# Nanobody mutations at the helical surface of an HPt domain-containing protein

The target was an HPt domain-containing protein from Chloroflexota, possibly represented here by a single domain.

Target sequence: MADGRELIEEVVAVLGELPERVGAVEGPYTADQRAELDEILESANKWAGMCRKKQWLRGAEGTGMAQGCLDAARRLRGSLDQPTVAIEHAADVAAQLERLARLLATKSTVMT

Starting nanobody: QVQLQESGGGLVQAGGSLRLSCAASGYTISLLPMGWYRQAPGKEREFVAAIDRFGDTDYADSVKGRFTISRDNAKNTVYLQMNSLKPEDTAVYYCAAALLADQPPRYWGQGTQVTVSS

A model of the two together, with the target as the first chain:
């Protein structure tokens, strides 16, 4: 079973594929939808970067949340030809990564 | 295009309670992070409370223990229960929403007046 750090590295890899894949999708994105997607993906990448910096605590909660982030990232990757769906999945990825990053920061603070 | 409509404001005596509601419509993203801000005359708008898409909440120190934010997803409505009201809580209360919890509010309601008499 992959640990939480490995799962987050996989999330980073999936997110890294998206600029090329979105560019390859002949779209149905409006300019506003594309801008919204890009803004959300920037936030997702920021929070993924924060998760990468943290000392990982043993426990199923962090690993389970990291798996949720990966599942969400894969759903986003599979829905790029559907702007509304992709935007919702991107928001889900960003929100789950933020929640995980905050959890890791809290547990790291109490590990002394 | 998100539209927010506040209700539930009014005049209330100190020590009393009020419940504000904010109905939301017109989304591209379901379950937006939402919150409440307030602005007293001559002061800047200040943060009161927020709730994210997971139900996690945050509060300004001045209202912790007295105010509670909650959400009814079936009605697409966010509430602010205000207890133990004080004259310094007098303000126009604004509902707000953002695309993401780590971003400033993008959408604002028109506000509802809360007046707490001593």
């Amino acid at each position: 079973m992959a640990d939480g750090r490995e799962l987050i590295e996989e999330v980073v890899a999936v997110l890294g594929e998206l600029p090329e894949r979105v560019g390859a999708v002949e779209g149905p994105y409006t300019a506003d939808q594309r801008a919204e997607l890009d803004e959300i993906l920037e936030s997702a990448n920021k929070w993924a970067g924060m998760c990468r910096k943290k000392q990982w605590l043993r426990g199923a909660e962090g690993t389970g949340m990291a798996q949720g982030c990966l599942d969400a990232a894969r759903r986003l990757r599979g829905s790029l030809d559907q702007p509304t769906v992709a935007i919702e999945h991107a928001a889900d990825v960003a929100a789950q990564l933020e929640r995980l990053a905050r959890l890791l920061a809290t547990k790291s603070t109490v590990m002394t | 295009q998100v539209q927010l409509q506040e209700s539930g404001g009014g005049l209330v005596q100190a020590g009393g309670s009020l419940r504000l509601s904010c109905a939301a419509s017109g989304y591209t993203i379901s379950l937006l992070p939402m919150g409440w801000y307030r602005q007293a005359p001559g002061k800047e708008r200040e943060f009161v409370a927020a709730i994210d898409r997971f139900g996690d909440t945050d509060y300004a120190d001045s209202v912790k223990g007295r105010f509670t934010i909650s959400r009814d997803n079936a009605k697409n409505t966010v509430y602010l229960q205000m207890n133990s009201l004080k004259p310094e809580d007098t303000a126009v209360y604004y509902c707000a929403a953002a695309l993401l919890a780590d971003q400033p509010p993008r959408y604002w309601g028109q506000g509802t007046q809360v007046t707490v008499s001593s």

The site lay on target helices spanning Glu36–Trp47 and Ile87–Arg99 and combined many acidic side chains with nonpolar patches. Every structure and binding effect described here was computed, not measured. Numbering is sequential along each chain, without an antibody scheme. Mutations refer to the binder, and each trial was built on and compared with the best design so far, termed the reference.

## CDR3 and position 53 of CDR2

Trial 1 assessed p.Leu100Asp in CDR3, and predicted binding was weaker than that of the starting design. Neither could be placed reliably on the target, so no contacts explained the difference, although an added carboxylate might suit an acidic surface poorly.

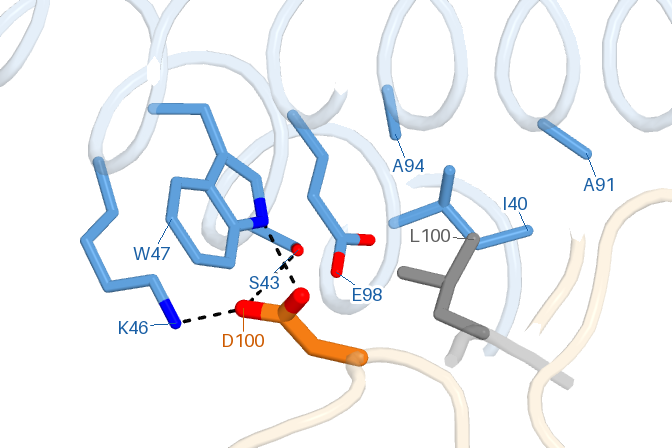
The p.Leu100Asp mutation (old side chain gray, new orange) is shown with target residues in blue, including Ile40, Ser43 and Lys46. Here and below, any dashes link polar atoms that lie close in one sampled model; the description keeps to bonds found in a majority of the models.

In trial 2, the CDR2 variant p.Arg53Gln seemed, by prediction, to bind less strongly than the reference. The mutation removed a positive charge, but both binding modes were too uncertain to explain the outcome.

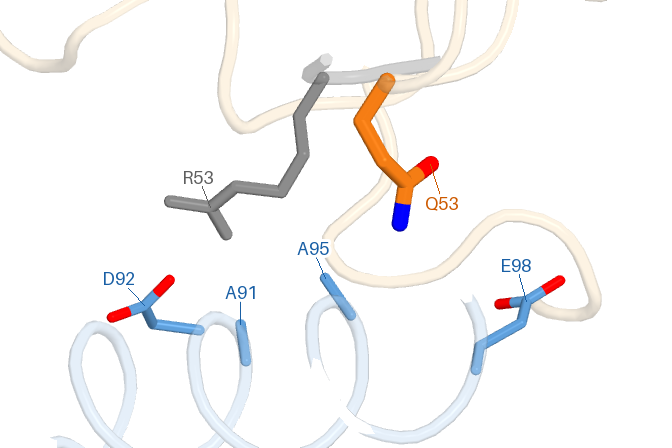
The p.Arg53Gln mutation is shown with target Ala91, Asp92, Ala95 and Glu98.

In trial 3, computed binding strength for p.Leu100Ile was higher than for the reference. A defined complex emerged, with Ile100 resting against target Ile40 and Ser43. Since leucine and isoleucine are isomers, branching nearer the backbone probably gave a better fit. This variant became the reference.

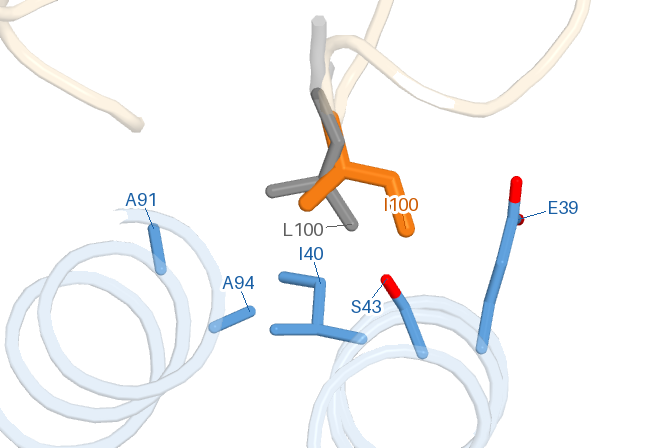
The p.Leu100Ile mutation is shown with target Glu39, Ile40 and Ser43.

Trial 4, p.Arg53His with p.Ile100Leu, was a large predicted regression. In the reference, binder Arg53 formed a salt bridge with target Glu88 and lay against Ala95, whereas the variant had no dependable placement. Histidine is shorter and mostly neutral, but the return to Leu100 could itself have accounted for much of the loss.

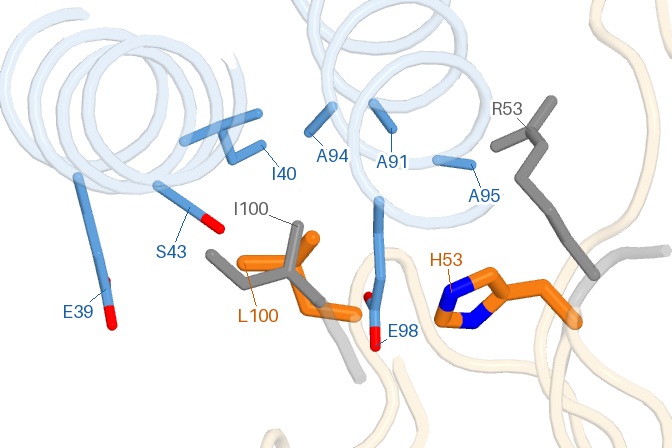
The p.Arg53His and p.Ile100Leu mutations are shown with target Ile40, Ser43 and Ala95.

The trial 5 variant, p.Ile100Leu with p.Asp102Ser, lost predicted affinity. Binder Asp102 had hydrogen-bonded to target Ser43 and Trp47, leaned on that tryptophan and paired with Lys46, despite the nearby like charge of Glu98. Serine could not supply the salt bridge, but its effect was confounded by the reversion, and the complex was unresolved.

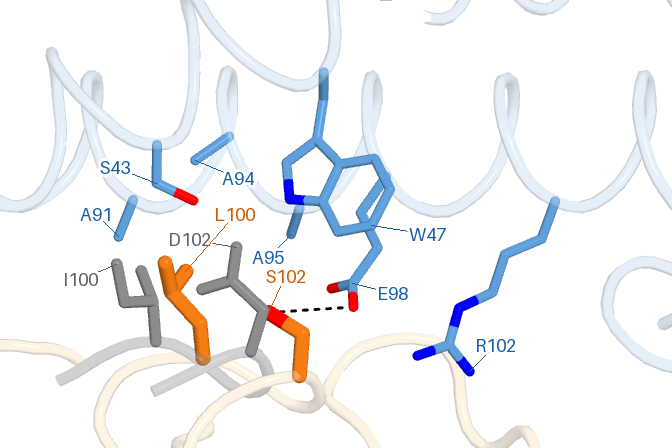
The p.Ile100Leu and p.Asp102Ser mutations are shown with target Ser43, Trp47 and Glu98.

## CDR2 and its partner loops

Trial 6 assessed p.Phe54Leu with p.Ala101Ser, and predicted binding was much stronger than that of the reference. Binder Leu54 preserved the phenylalanine's packing against target Ala95, Gln96 and Arg99 and added a backbone hydrogen bond to Arg99. Ser101 hydrogen-bonded to target Glu98, which alanine had only grazed.

Elsewhere, binder Thr28 gained a hydrogen bond to target Glu36, while Arg53 gained one to the Glu88 backbone and settled against Ala91. Binder Thr28, Ile29 and Gln103 lost packing with target Thr84, Ala91 and Glu39, respectively. The nanobody had apparently reseated, and neither mutation could be credited alone. Both were carried forward.

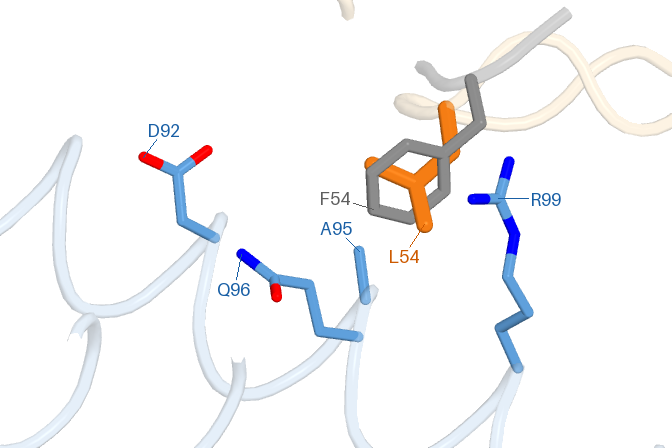
The p.Phe54Leu mutation is shown with target Ala95, Gln96 and Arg99.

In trial 7, the variant combining p.Ser30Ala and p.Arg53Leu seemed to bind far less strongly in the model. Binder Ser30, in CDR1, had hydrogen-bonded to target Glu88, and Arg53 had formed salt bridges with Glu88 and Asp92. Removing the hydroxyl and the charge plausibly left these acids without partners, and no clear binding mode remained.

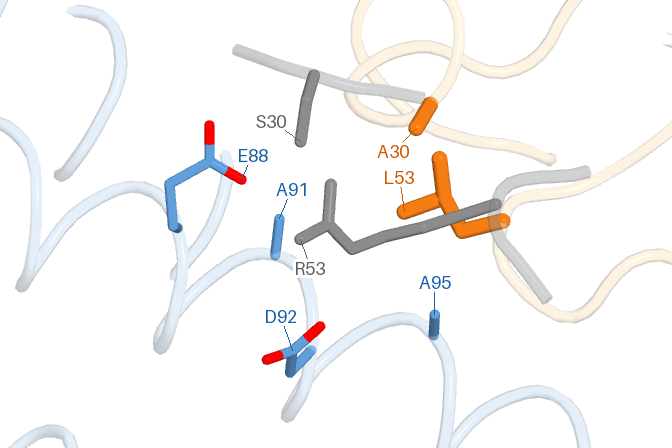
The p.Ser30Ala and p.Arg53Leu mutations are overlaid on the earlier design's pose, with target Glu88 and Asp92.

In trial 8, computed binding strength for p.Arg53Trp with p.Asp102Met was far below that of the reference. Neither uncharged replacement could sustain the original salt bridges, from binder Arg53 to target Glu88 and Asp92 and from binder Asp102 to target Lys46. The variant could not be positioned with confidence, and either change might have been responsible.

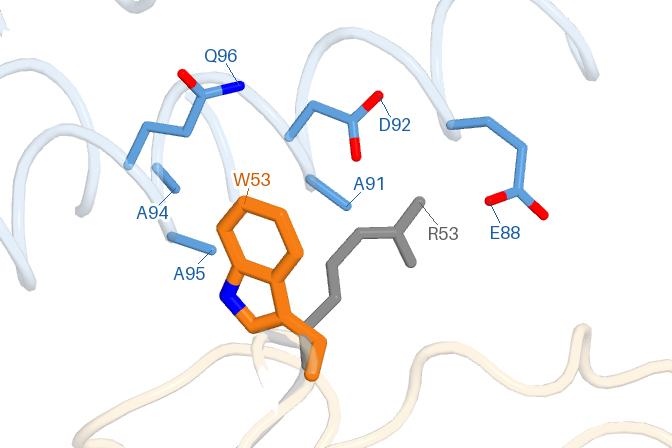
The p.Arg53Trp mutation is overlaid on the earlier design's pose, with target Glu88, Ala91 and Asp92.

Trial 9, p.Leu54Phe with p.Asp56Asn, was a marked predicted regression. Binder Leu54 and Asp56 had both engaged target Arg99, the latter through a salt bridge that a neutral amide cannot form. The placement became uncertain. Phe54 had been compatible with a defined complex earlier, which suggested, without proving, that the lost charge contributed.

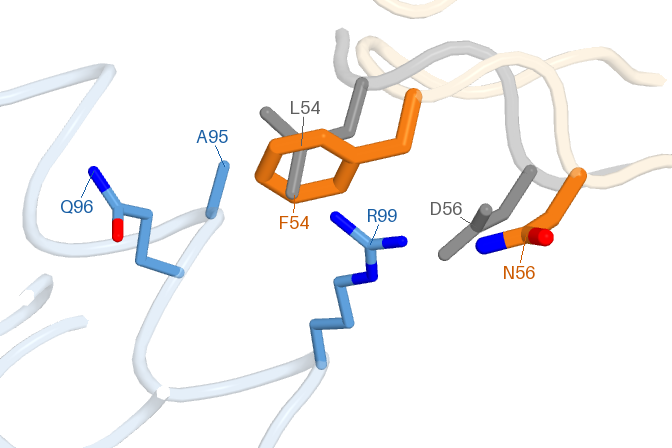
The p.Leu54Phe and p.Asp56Asn mutations are shown with target Ala95, Gln96 and Arg99.

The trial 10 variant, p.Leu54Glu with p.Asp102Glu, lost much predicted affinity. No reliable complex was obtained. A carboxylate may have suited the packing role of Leu54 poorly, or the longer acid at binder position 102 may have fitted less well against target Lys46 and Trp47.

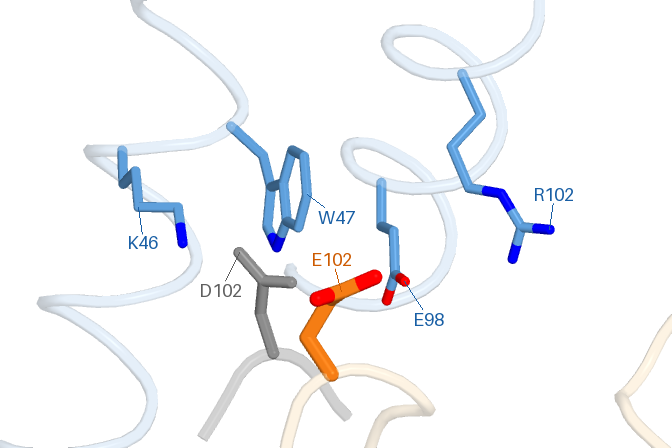
The p.Asp102Glu mutation is shown with target Lys46, Trp47 and Glu98.

Trial 11 assessed p.Arg53Asn with p.Asp56Trp, and predicted binding was much weaker than that of the reference. The pair removed the CDR2 charges that had complemented target Glu88 and Asp92 on one side and Arg99 on the other. This probably explained the lack of a settled orientation, although the individual effects were not separated.

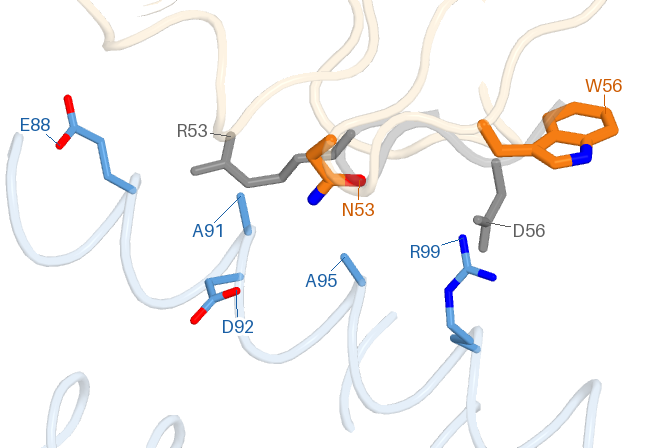
The p.Arg53Asn and p.Asp56Trp mutations are shown with target Glu88, Asp92 and Arg99.

In trial 12, the p.Leu54Trp variant appeared in the calculation to bind far less strongly. Tryptophan still lay against target Ala95, Gln96 and Arg99, but the backbone hydrogen bond to Arg99 disappeared. So did hydrogen bonds from binder Thr28 to target Glu36 and from binder Ser30 and Arg53 to target Glu88. New contacts of binder Arg106 and Tyr107 with Glu36 did not compensate. The bulky indole had probably shifted the whole nanobody.

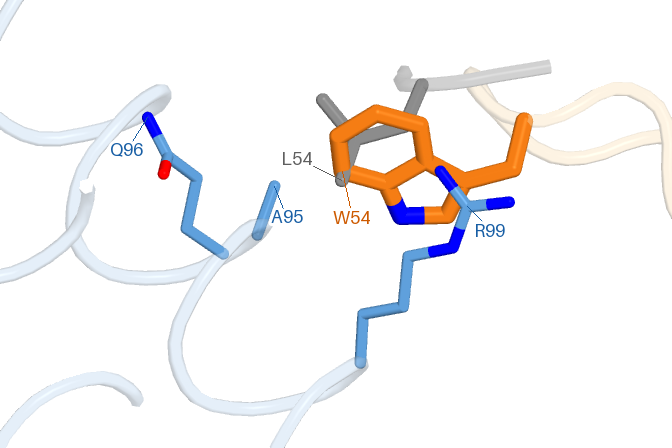
The p.Leu54Trp mutation is shown with target Ala95, Gln96 and Arg99.

In trial 13, computed binding strength for p.Leu54Phe with p.Asp102Gly was far lower than for the reference. Glycine removed the side chain that had met target Lys46 and Trp47 and may have loosened CDR3. With the complex undefined, this could not be distinguished from the added bulk at binder position 54.

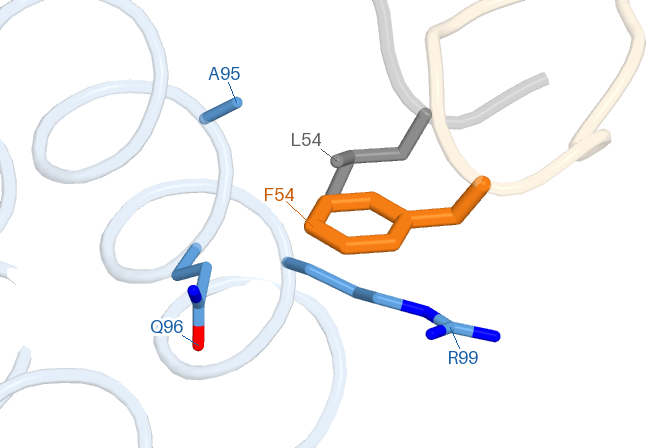
The p.Leu54Phe mutation is shown with target Ala95, Gln96 and Arg99.

## CDR3 along the target's Glu36–Ser43 segment

Trial 14, p.Gln103Arg, was a predicted improvement on the reference. Glutamine had only brushed target Glu39, whereas arginine formed salt bridges with Glu39 and Glu42. Its length and positive charge appeared well matched to these acids, about a helical turn apart. The mutation was retained.

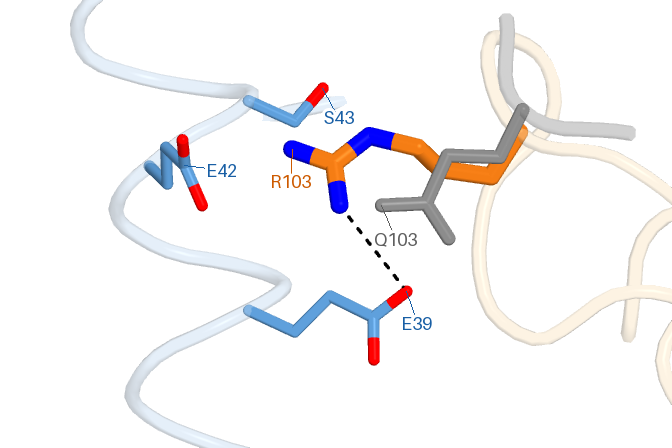
The p.Gln103Arg mutation is shown with target Glu39, Glu42 and Ser43.

The trial 15 variant, p.Arg103Tyr, lost a great deal of predicted affinity. Tyrosine could not reproduce the salt bridges to target Glu39 and Glu42, and no trustworthy placement was found. Because neutral glutamine had allowed a defined complex, the rigid ring probably imposed a cost beyond the lost charge.

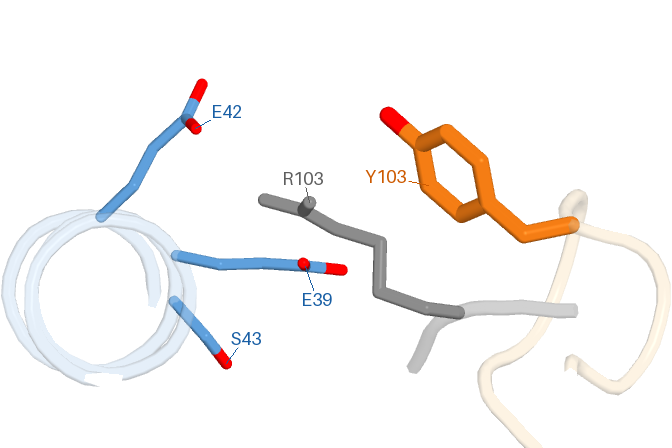
The p.Arg103Tyr mutation is overlaid on the earlier design's pose, with target Glu39, Glu42 and Ser43.

Trial 16 assessed p.Leu99Phe, and predicted binding was much weaker than that of the reference. Binder Leu99 had nestled against target Glu36, Glu39 and Ile40. The variant lacked a clear binding mode, possibly because a broad, flat ring did not fit that space.

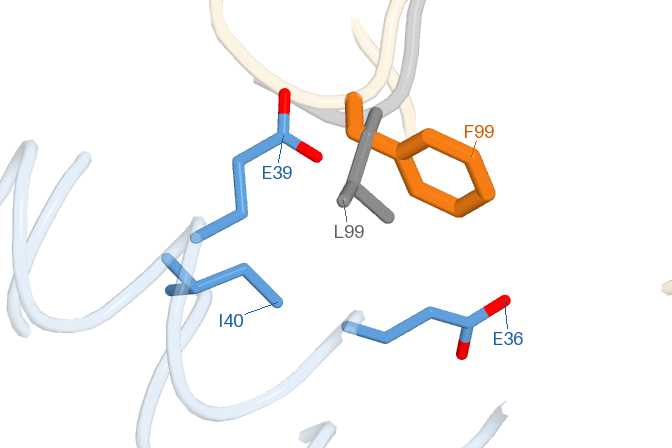
The p.Leu99Phe mutation is overlaid on the earlier design's pose, with target Glu36, Glu39 and Ile40.

In trial 17, the p.Ile100Tyr variant seemed, as modelled, to bind far less strongly. Tyrosine touched the same target residues as isoleucine (Glu39, Ile40 and Ser43), but neighbouring binder Leu99 lost contact with Ile40. The ring may have displaced the loop, although this small change did not fully explain so large a loss.

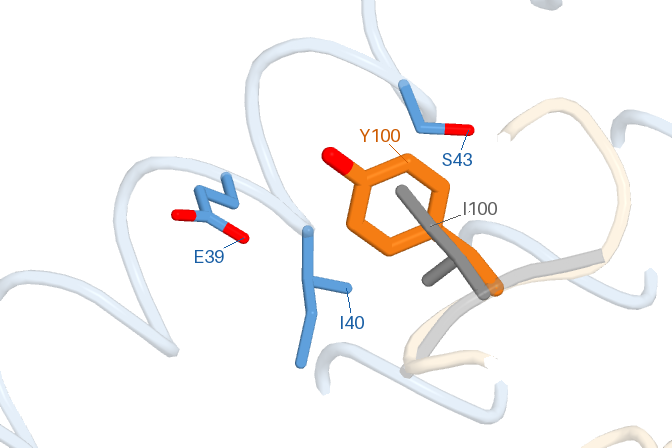
The p.Ile100Tyr mutation is shown with target Glu39, Ile40 and Ser43.

## The interface as a whole

The best design came from trial 14 and carried p.Phe54Leu, p.Leu100Ile, p.Ala101Ser and p.Gln103Arg. It had a confidently modelled interface and far stronger predicted binding than the starting nanobody.

Final sequence: QVQLQESGGGLVQAGGSLRLSCAASGYTISLLPMGWYRQAPGKEREFVAAIDRLGDTDYADSVKGRFTISRDNAKNTVYLQMNSLKPEDTAVYYCAAALISDRPPRYWGQGTQVTVSS

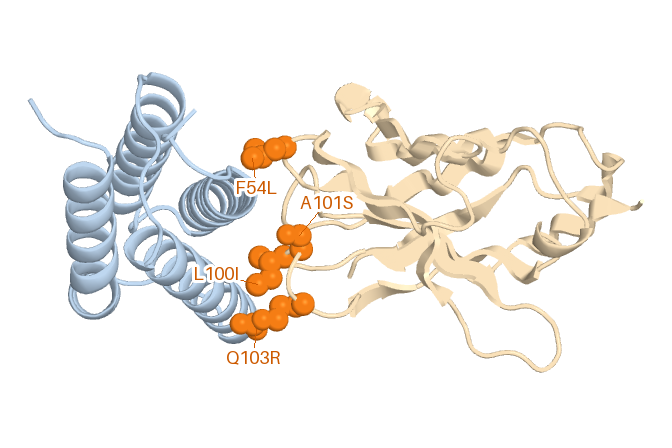
The final complex is shown with the target pale blue, the binder pale orange and side chains differing from the start as orange spheres.

The predictions favored complementary charges across the site: binder Arg53 at target Glu88 and Asp92, Asp56 at Arg99, Asp102 at Lys46, and Arg103 at Glu39 and Glu42, with binder Arg106 also reaching Glu39. Binder hydroxyl residues Thr28, Ser30 and Ser101 met target Glu36, Glu88 and Glu98, respectively. Of these, only Arg103 was supported by single mutations within a defined complex.

For packing, the predictions favored branched aliphatic side chains: binder Leu54 against target Ala95, Gln96 and Arg99, and binder Leu99 and Ile100 around target Ile40, where isoleucine outperformed even leucine at position 100. They disfavored aromatic replacements at binder positions 54, 99, 100 and 103, as well as combinations that removed the established salt bridges.